Target, a SnoaL-like polyketide cyclase from Chitinophaga: MNKEIVKRFNEAFLEKGDLQAFDEIISPDFINHTAMPGISKGKDGILQLYRDVIQPALPDLRIEIYDMIAEGDTVVTRKAIIGTLHAPFMGMPGNGQQVIIPTIDIVKLKDGKYMEHWAERHIQQASI

Starting minibinder: RLSYRALLFNIYYLYVQEFGDEEKARRLVEAIAAAVSKEELLEAIEGGDEAKRAVFEKLKPYGVEDFERFKAAAEELKEIEQ

Structure prediction before any mutation:
């Protein structure tokens, strides 16, 4: 159940921009503990980052989920963000290069909604 | 053209590399967000030494202490925008 919610966030929102999925999954009390500086830690901060930074840089973004581990209200996901850079992203030029960004994130859910999030990312360009 | 948030996002990652310290880079970017407008930031990136020095002076308390390294970082950011 919690794994299916996390999978839906990655596939419906991150890959496809489904704002209904975003609104249903993210709690109004949500906190992103690893939010980027200059971006809200709350629910609106996810949308700010997505619209202003992620979508412009990676319009063809795909998520490849390698592992999901759930215990209690916690889901850990090992995944990669994959796409073609159309704009600068994470200090990399937007020169049309393919990127693979390994990511581990941790989500705590309550009542089927995202309450807390942490993420770590590693940059690994596919073709330099 | 990059949004202001996209500029800050990319500056953060460049300064994580420069400082070797994520928390220091975070404090720097928070200071930029508070004290440096998008227009000032773009002028420092694309302009000459005078525009760069104006921003540099604001950022010195946050670990940007060498003007030549600051210029190199600004040039790197300009290059990734292309």
């Amino acid at each position: 159940m919690n794994k299916e919610i996390v999978k839906r966030f990655n596939e419906a929102f991150l890959e496809k921009g489904d704002l209904q999925a975003f609104d249903e999954i993210i709690s109004p009390d949500f906190i992103n503990h690893t939010a980027m500086p200059g971006i809200s830690k709350g629910k609106d901060g996810i949308l700010q980052l997505y619209r202003d930074v992620i979508q412009p840089a990676l319009p063809d973004l795909r998520i490849e989920i390698y592992d999901m581990i759930a215990e209690g209200d916690t889901v850990v996901t090992r995944k990669a963000i994959i796409g073609t850079l159309h704009a600068p992203f994470m200090g990399m030029p937007g020169n049309g290069q393919q990127v693979i960004i390994p990511t581990i994130d941790i989500v705590k859910l309550k009542d089927g909604k995202y309450m807390e999030h942490w993420a770590e990312r590693h940059i690994q360009q596919a073709s330099i | 053209r990059l949004s202001y948030r996209a500029l800050l996002f990319n500056i953060y990652y460049l300064y994580v590399q420069e400082f070797g310290d994520e928390e220091k880079a975070r404090r720097l970017v928070e200071a930029i967000a508070a004290a440096v407008s998008k227009e000032e930031l773009l002028e420092a990136i694309e302009g000459g030494d005078e525009a760069k020095r104006a921003v540099f002076e604001k950022l010195k308390p946050y670990g940007v202490e060498d003007f030549e390294r600051f210029k190199a970082a600004a040039e790197e950011l300009k290059e990734i925008e292309q």

All structures and binding outcomes here were predictions, and none was checked by experiment.

## Variant 1: V29→R

In this binder, V29→R sharply reduced predicted binding. V29, on helix 2, had rested against target P37, and with arginine there the binder could not be placed reliably. A long, charged side chain probably suited this small nonpolar contact poorly. The starting design remained the template, the best design so far and the base for the next mutation.

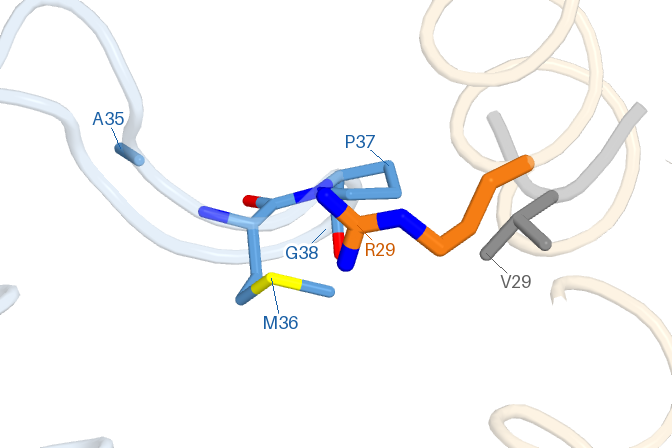
V29→R laid onto the template's pose, with the old side chain gray, the new one orange and target A35, M36, P37 and G38 blue. In every panel, a dashed line is a polar contact in that particular model; only those that persist from model to model count as bonds in the text.

## Variant 2: E81→M

Checked in silico, E81→M looked like an upgrade. Glutamate and methionine both only grazed target P88 from helix 5, so the contacts did not explain the gain. This variant became the template.

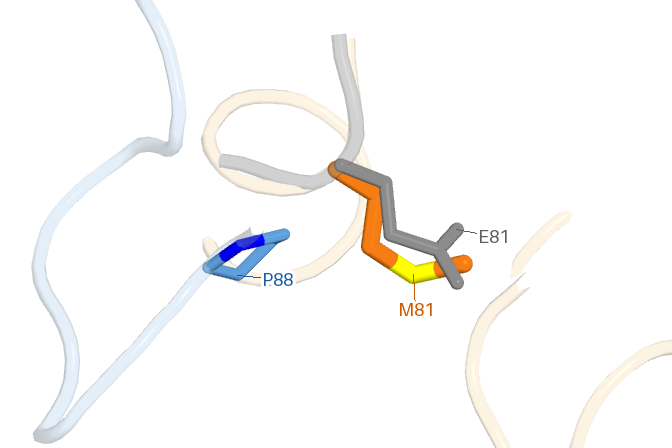
E81→M beside target P88.

## Variant 3: Y13→E

Per the model, binding after Y13→E fell far below the template's. On helix 1, Y13 had lain against target M36 and M90, whereas glutamate reached only M90. Binder F9 also lost target L49, and binder N10 lost its packing against target F89 and its hydrogen bond to the M90 backbone. A charge was probably a poor substitute for a ring beside these methionines.

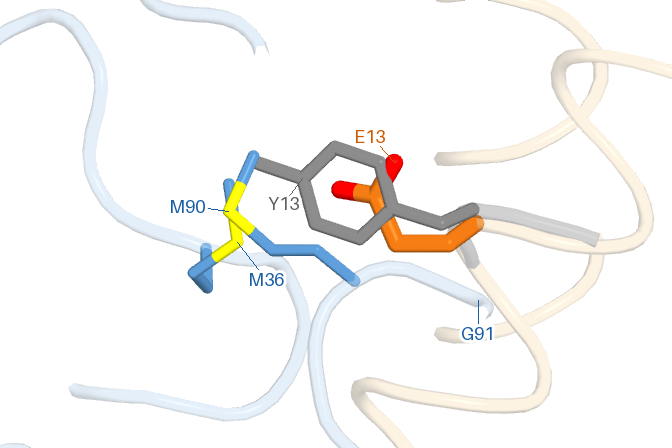
Y13→E with target M36, M90 and G91.

## Variant 4: F9→N

The F9→N variant's predicted engagement with the target intensified. From helix 1, F9 had contacted target M36, L49, V53, F89 and M90. Asparagine kept M36, V53 and F89 and hydrogen-bonded to the M90 backbone, a bond that binder N10 gave up. Binder R5 gained a hydrogen bond to target Q48, while binder Y12 and Y13 lost target M36. A compact amide may have suited this mix of nonpolar side chains and exposed backbone. The mutation was carried forward.

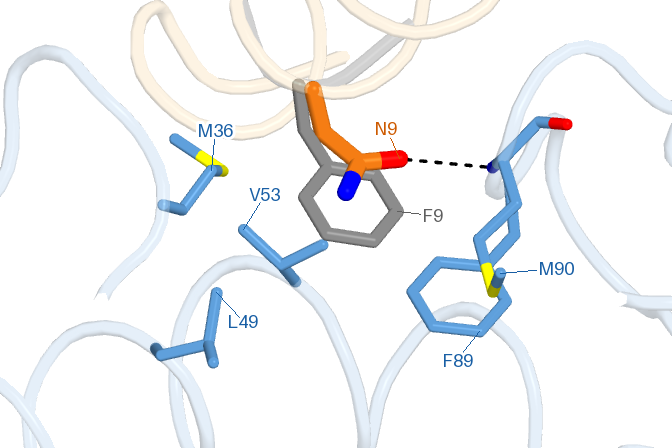
F9→N among target M36, L49, V53, F89 and M90.

## Variant 5: S37→T

The binder bearing S37→T was predicted to engage the target about as tightly as the template. Neither side chain made lasting target contact from this loop position, and serine stayed.

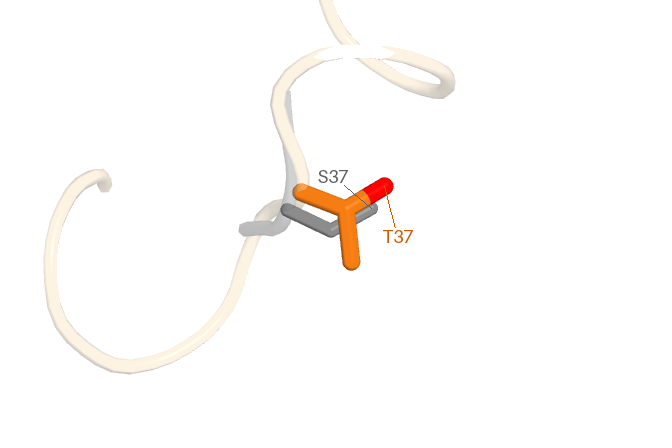
S37→T, with no target residue near enough to draw.

## Variant 6: R5→N + E76→L

Together, R5→N + E76→L boosted predicted binding. R5, on helix 1, had touched target I39, Q48 and D52, with a hydrogen bond to Q48 and a salt bridge to D52. Asparagine made just a hydrogen bond to D52. Position 76, on helix 5, had no persistent target contact before or after.

Elsewhere, binder L14 and I80 picked up target G91 and P93 respectively, and binder Q17 bonded to the target's M90 backbone. Binder E22 no longer sat near the like charge of target E120, and binder R26 lost its bond to the target's A35 backbone. Neither mutation could be credited alone, and both entered the template.

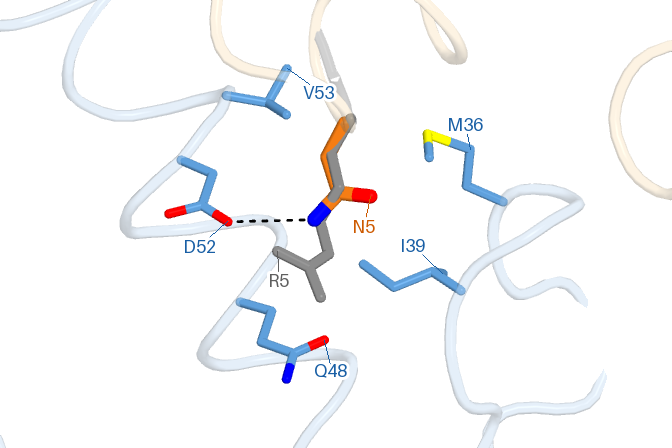
R5→N with target M36, I39, Q48, D52 and V53.

## Variant 7: Y13→F

In silico, Y13→F looked like a wash. Both rings leaned on target M90, so the hydroxyl seemed dispensable. Alongside the glutamate result, this suggested that the ring was what mattered. The template kept tyrosine.

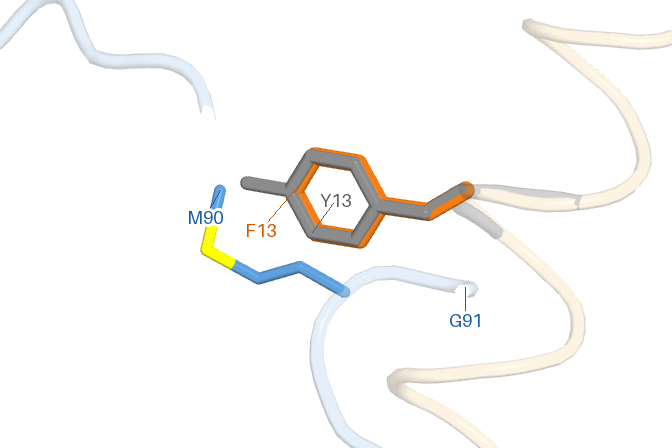
Y13→F beside target M90 and G91.

## Variant 8: I80→W

After I80→W, modelled binding moved downward relative to the template. I80, on helix 5, had covered target P88, G91 and P93, and tryptophan added M92. Binder Q17 gained packing and a backbone hydrogen bond at target G91, but binder N9 lost target F89. Despite the added contacts, the bulky ring may have disturbed how this target loop met helix 1.

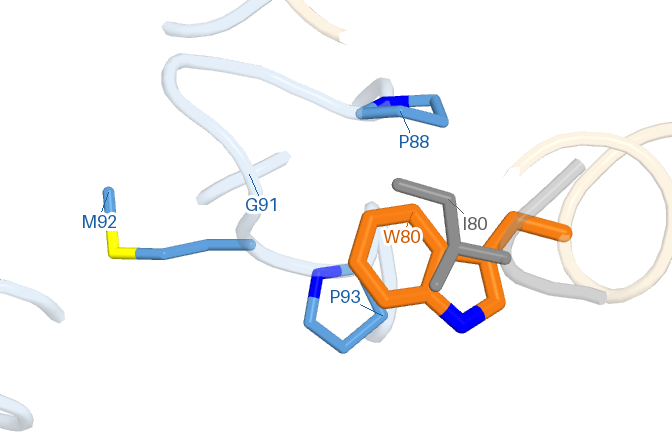
I80→W against target P88, G91, M92 and P93.

## Variant 9: S3→T + E30→T

The S3→T + E30→T variant's computed engagement faded. In the binder's opening loop, T3 kept serine's hydrogen bond to the target's D52 backbone and added packing there. On helix 2, E30 had rested on target P37, which T30 scarcely reached. Binder Y13 gained target I123 and binder R26 regained its bond to the target's A35 backbone, while binder N9 lost target F89. The two mutations' effects could not be separated.

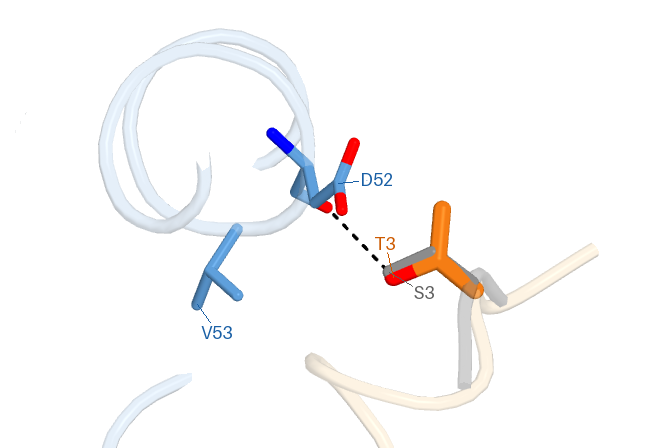
S3→T near target D52 and V53.

## Variant 10: N10→W

The binder bearing N10→W was predicted to engage far less tightly than the template. From helix 1, N10 had nestled against target P88 and F89 and hydrogen-bonded to the backbone of P88, F89 and G91. Tryptophan yielded no dependable bound structure, probably because it was too large and could not reproduce the amide's bonds.

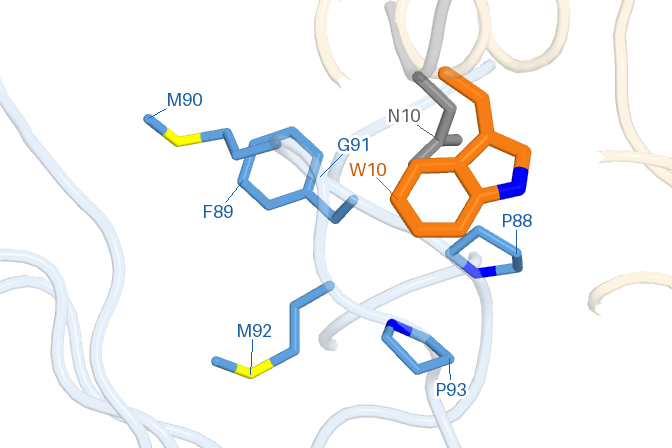
N10→W at the target loop from P88 to P93.

## Variant 11: K78→Y

In this binder, K78→Y did not appreciably alter predicted binding. Neither residue held a contact with the target from this helix 5 position, and lysine was retained.

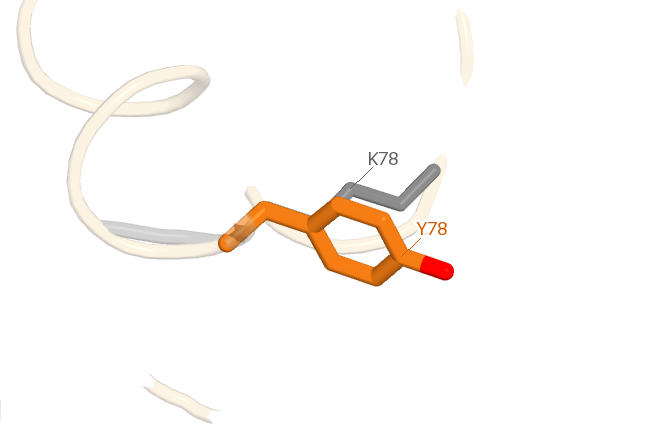
K78→Y, with no target residue within drawing range.

## Variant 12: A6→F

Checked computationally, A6→F looked like a major downgrade. A6, on helix 1, had only brushed target D52 and V53, while phenylalanine lay against target P88. Binder L2 lost P88 and binder N9 lost target M36, although binder Y12 and Y13 gained M36 and binder S3 gained packing on target D52. The ring probably crowded a tight space and shifted its neighbours.

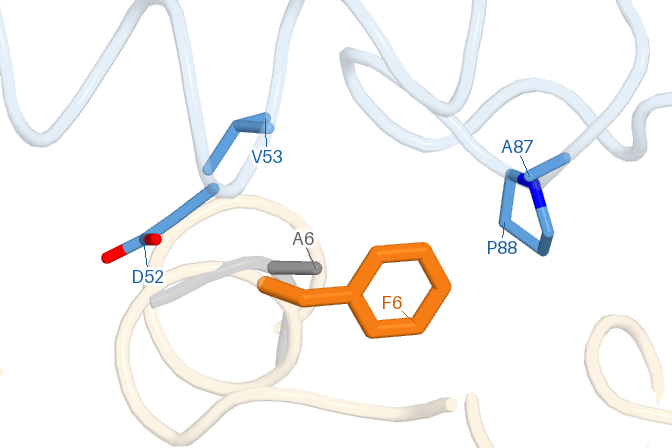
A6→F with target D52, V53, A87 and P88.

## Variant 13: A33→T

Per the model, A33→T moved binding downward. Alanine, on helix 2, had sat against target G38, which threonine hardly touched. Binder E30 lost target P37, binder L14 lost target G91, and binder Q17 lost its bond to target M90. Binder R26 regained its bond to target A35, but binder E22 again neared the like-charged target E120. The branched side chain may have prevented helix 2 from seating closely.

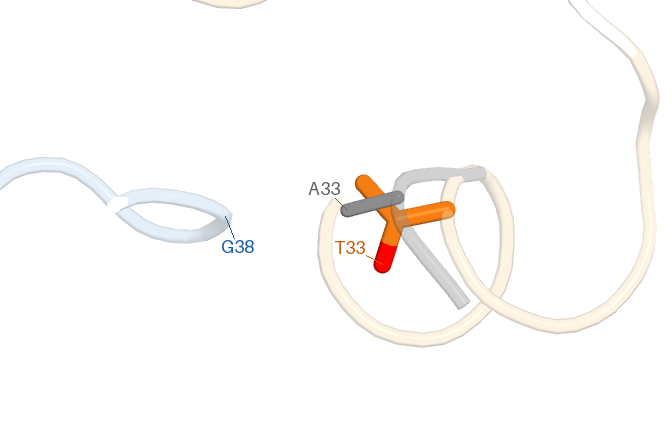
A33→T beside target G38.

## Variant 14: N10→H

The N10→H variant's predicted engagement faded steeply. Where asparagine had bonded to the backbone of target P88, F89 and G91, histidine left the binder's placement uncertain. Polarity alone seemed insufficient, perhaps because a ring presents its hydrogen-bonding atoms differently from an amide.

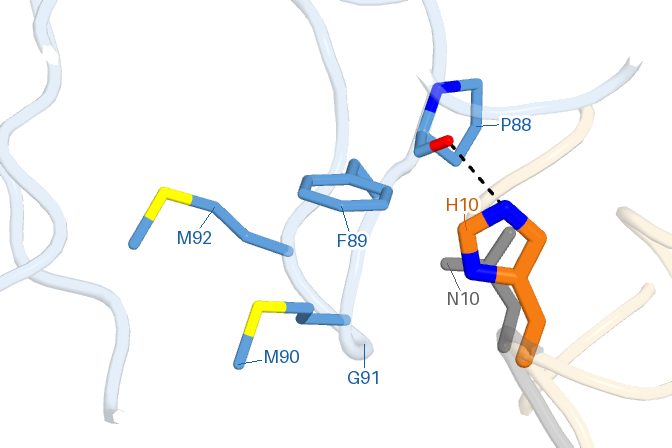
N10→H at the target loop from P88 to M92.

## Variant 15: I80→N

With I80→N, the binder was expected to engage about as tightly as the template. Asparagine kept target P88 and P93 and traded packing on G91 for a hydrogen bond to its backbone. The position seemed more sensitive to bulk than to polarity. Isoleucine stayed.

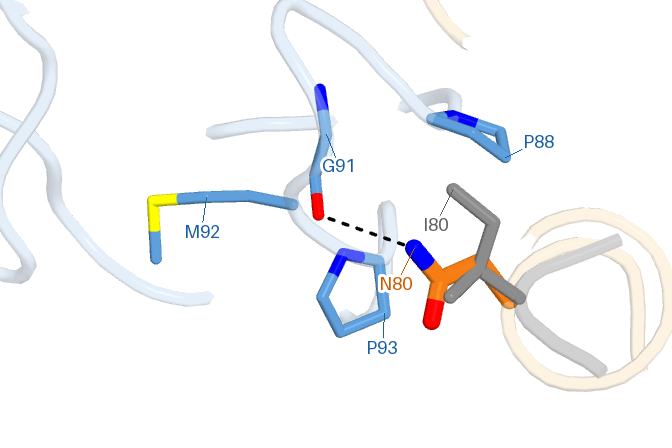
I80→N against target P88, G91, M92 and P93.

## Variant 16: N5→Y

N5→Y left predicted binding essentially unchanged. Tyrosine exchanged the hydrogen bond to target D52 for packing against target M36, I39 and Q48, and binder A6 settled onto target V53. These changes may have cancelled out, and the template kept asparagine.

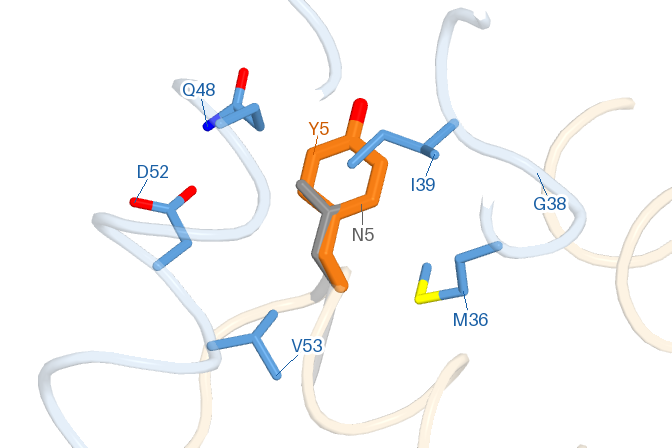
N5→Y with target M36, G38, I39, Q48, D52 and V53.

## Variant 17: N9→Y

Tested in silico, N9→Y looked like a downgrade. Tyrosine contacted target M36, L49, V53, F89 and M90, as the original phenylalanine had, but lacked asparagine's bond to the M90 backbone. Both rings thus fared worse than the amide, suggesting that this bond or the smaller size outweighed broader packing.

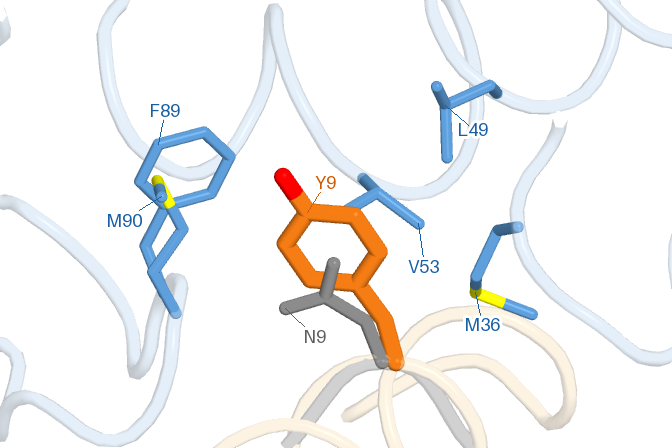
N9→Y among target M36, L49, V53, F89 and M90.

## Variant 18: N10→Q

The binder bearing N10→Q was modelled as engaging less tightly than the template. Glutamine kept the packing on target P88 and F89 and the backbone bonds to F89 and G91, but swapped the P88 bond for bonds to M90 and M92. Binder I80 lost target G91. Retaining an amide probably made this milder than tryptophan or histidine, though the extra length appeared to alter the fit.

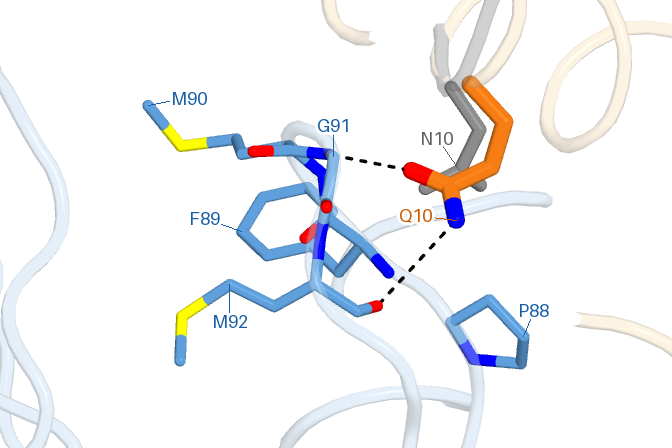
N10→Q at the target loop from P88 to M92.

## The resulting design

The best design was variant 6, carrying R5→N + F9→N + E76→L + E81→M, and its predicted binding was far better than the starting design's.

Final sequence: RLSYNALLNNIYYLYVQEFGDEEKARRLVEAIAAAVSKEELLEAIEGGDEAKRAVFEKLKPYGVEDFERFKAAAELLKEIMQ

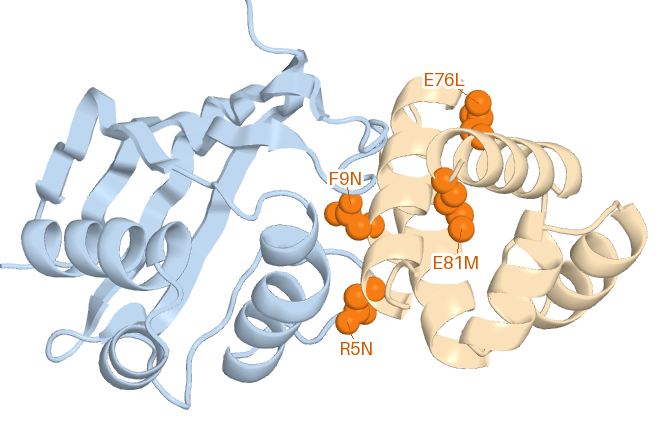
The final complex, with the target pale blue, the binder pale orange and side chains that differ from the start as orange spheres.

## What the predictions favored

The predictions favored short amides facing the backbone of the target's P88–P93 loop. Asparagine beat every alternative tried at binder positions 9 and 10, with binder L2, L14 and Q17 also meeting that loop. Binder position 13 did best with an aromatic ring against target M90, and position 80 with a medium-sized residue, isoleucine or asparagine.

On helix 2, compact V29 and A33 suited target P37 and G38. Binder S3 and N5 hydrogen-bonded to target D52, though tyrosine served about as well at position 5.

The binder changes to avoid were rings at positions 6, 9 and 10, a longer amide at 10, glutamate at 13, arginine at 29, threonine at 33, tryptophan at 80, and the paired threonines at 3 and 30.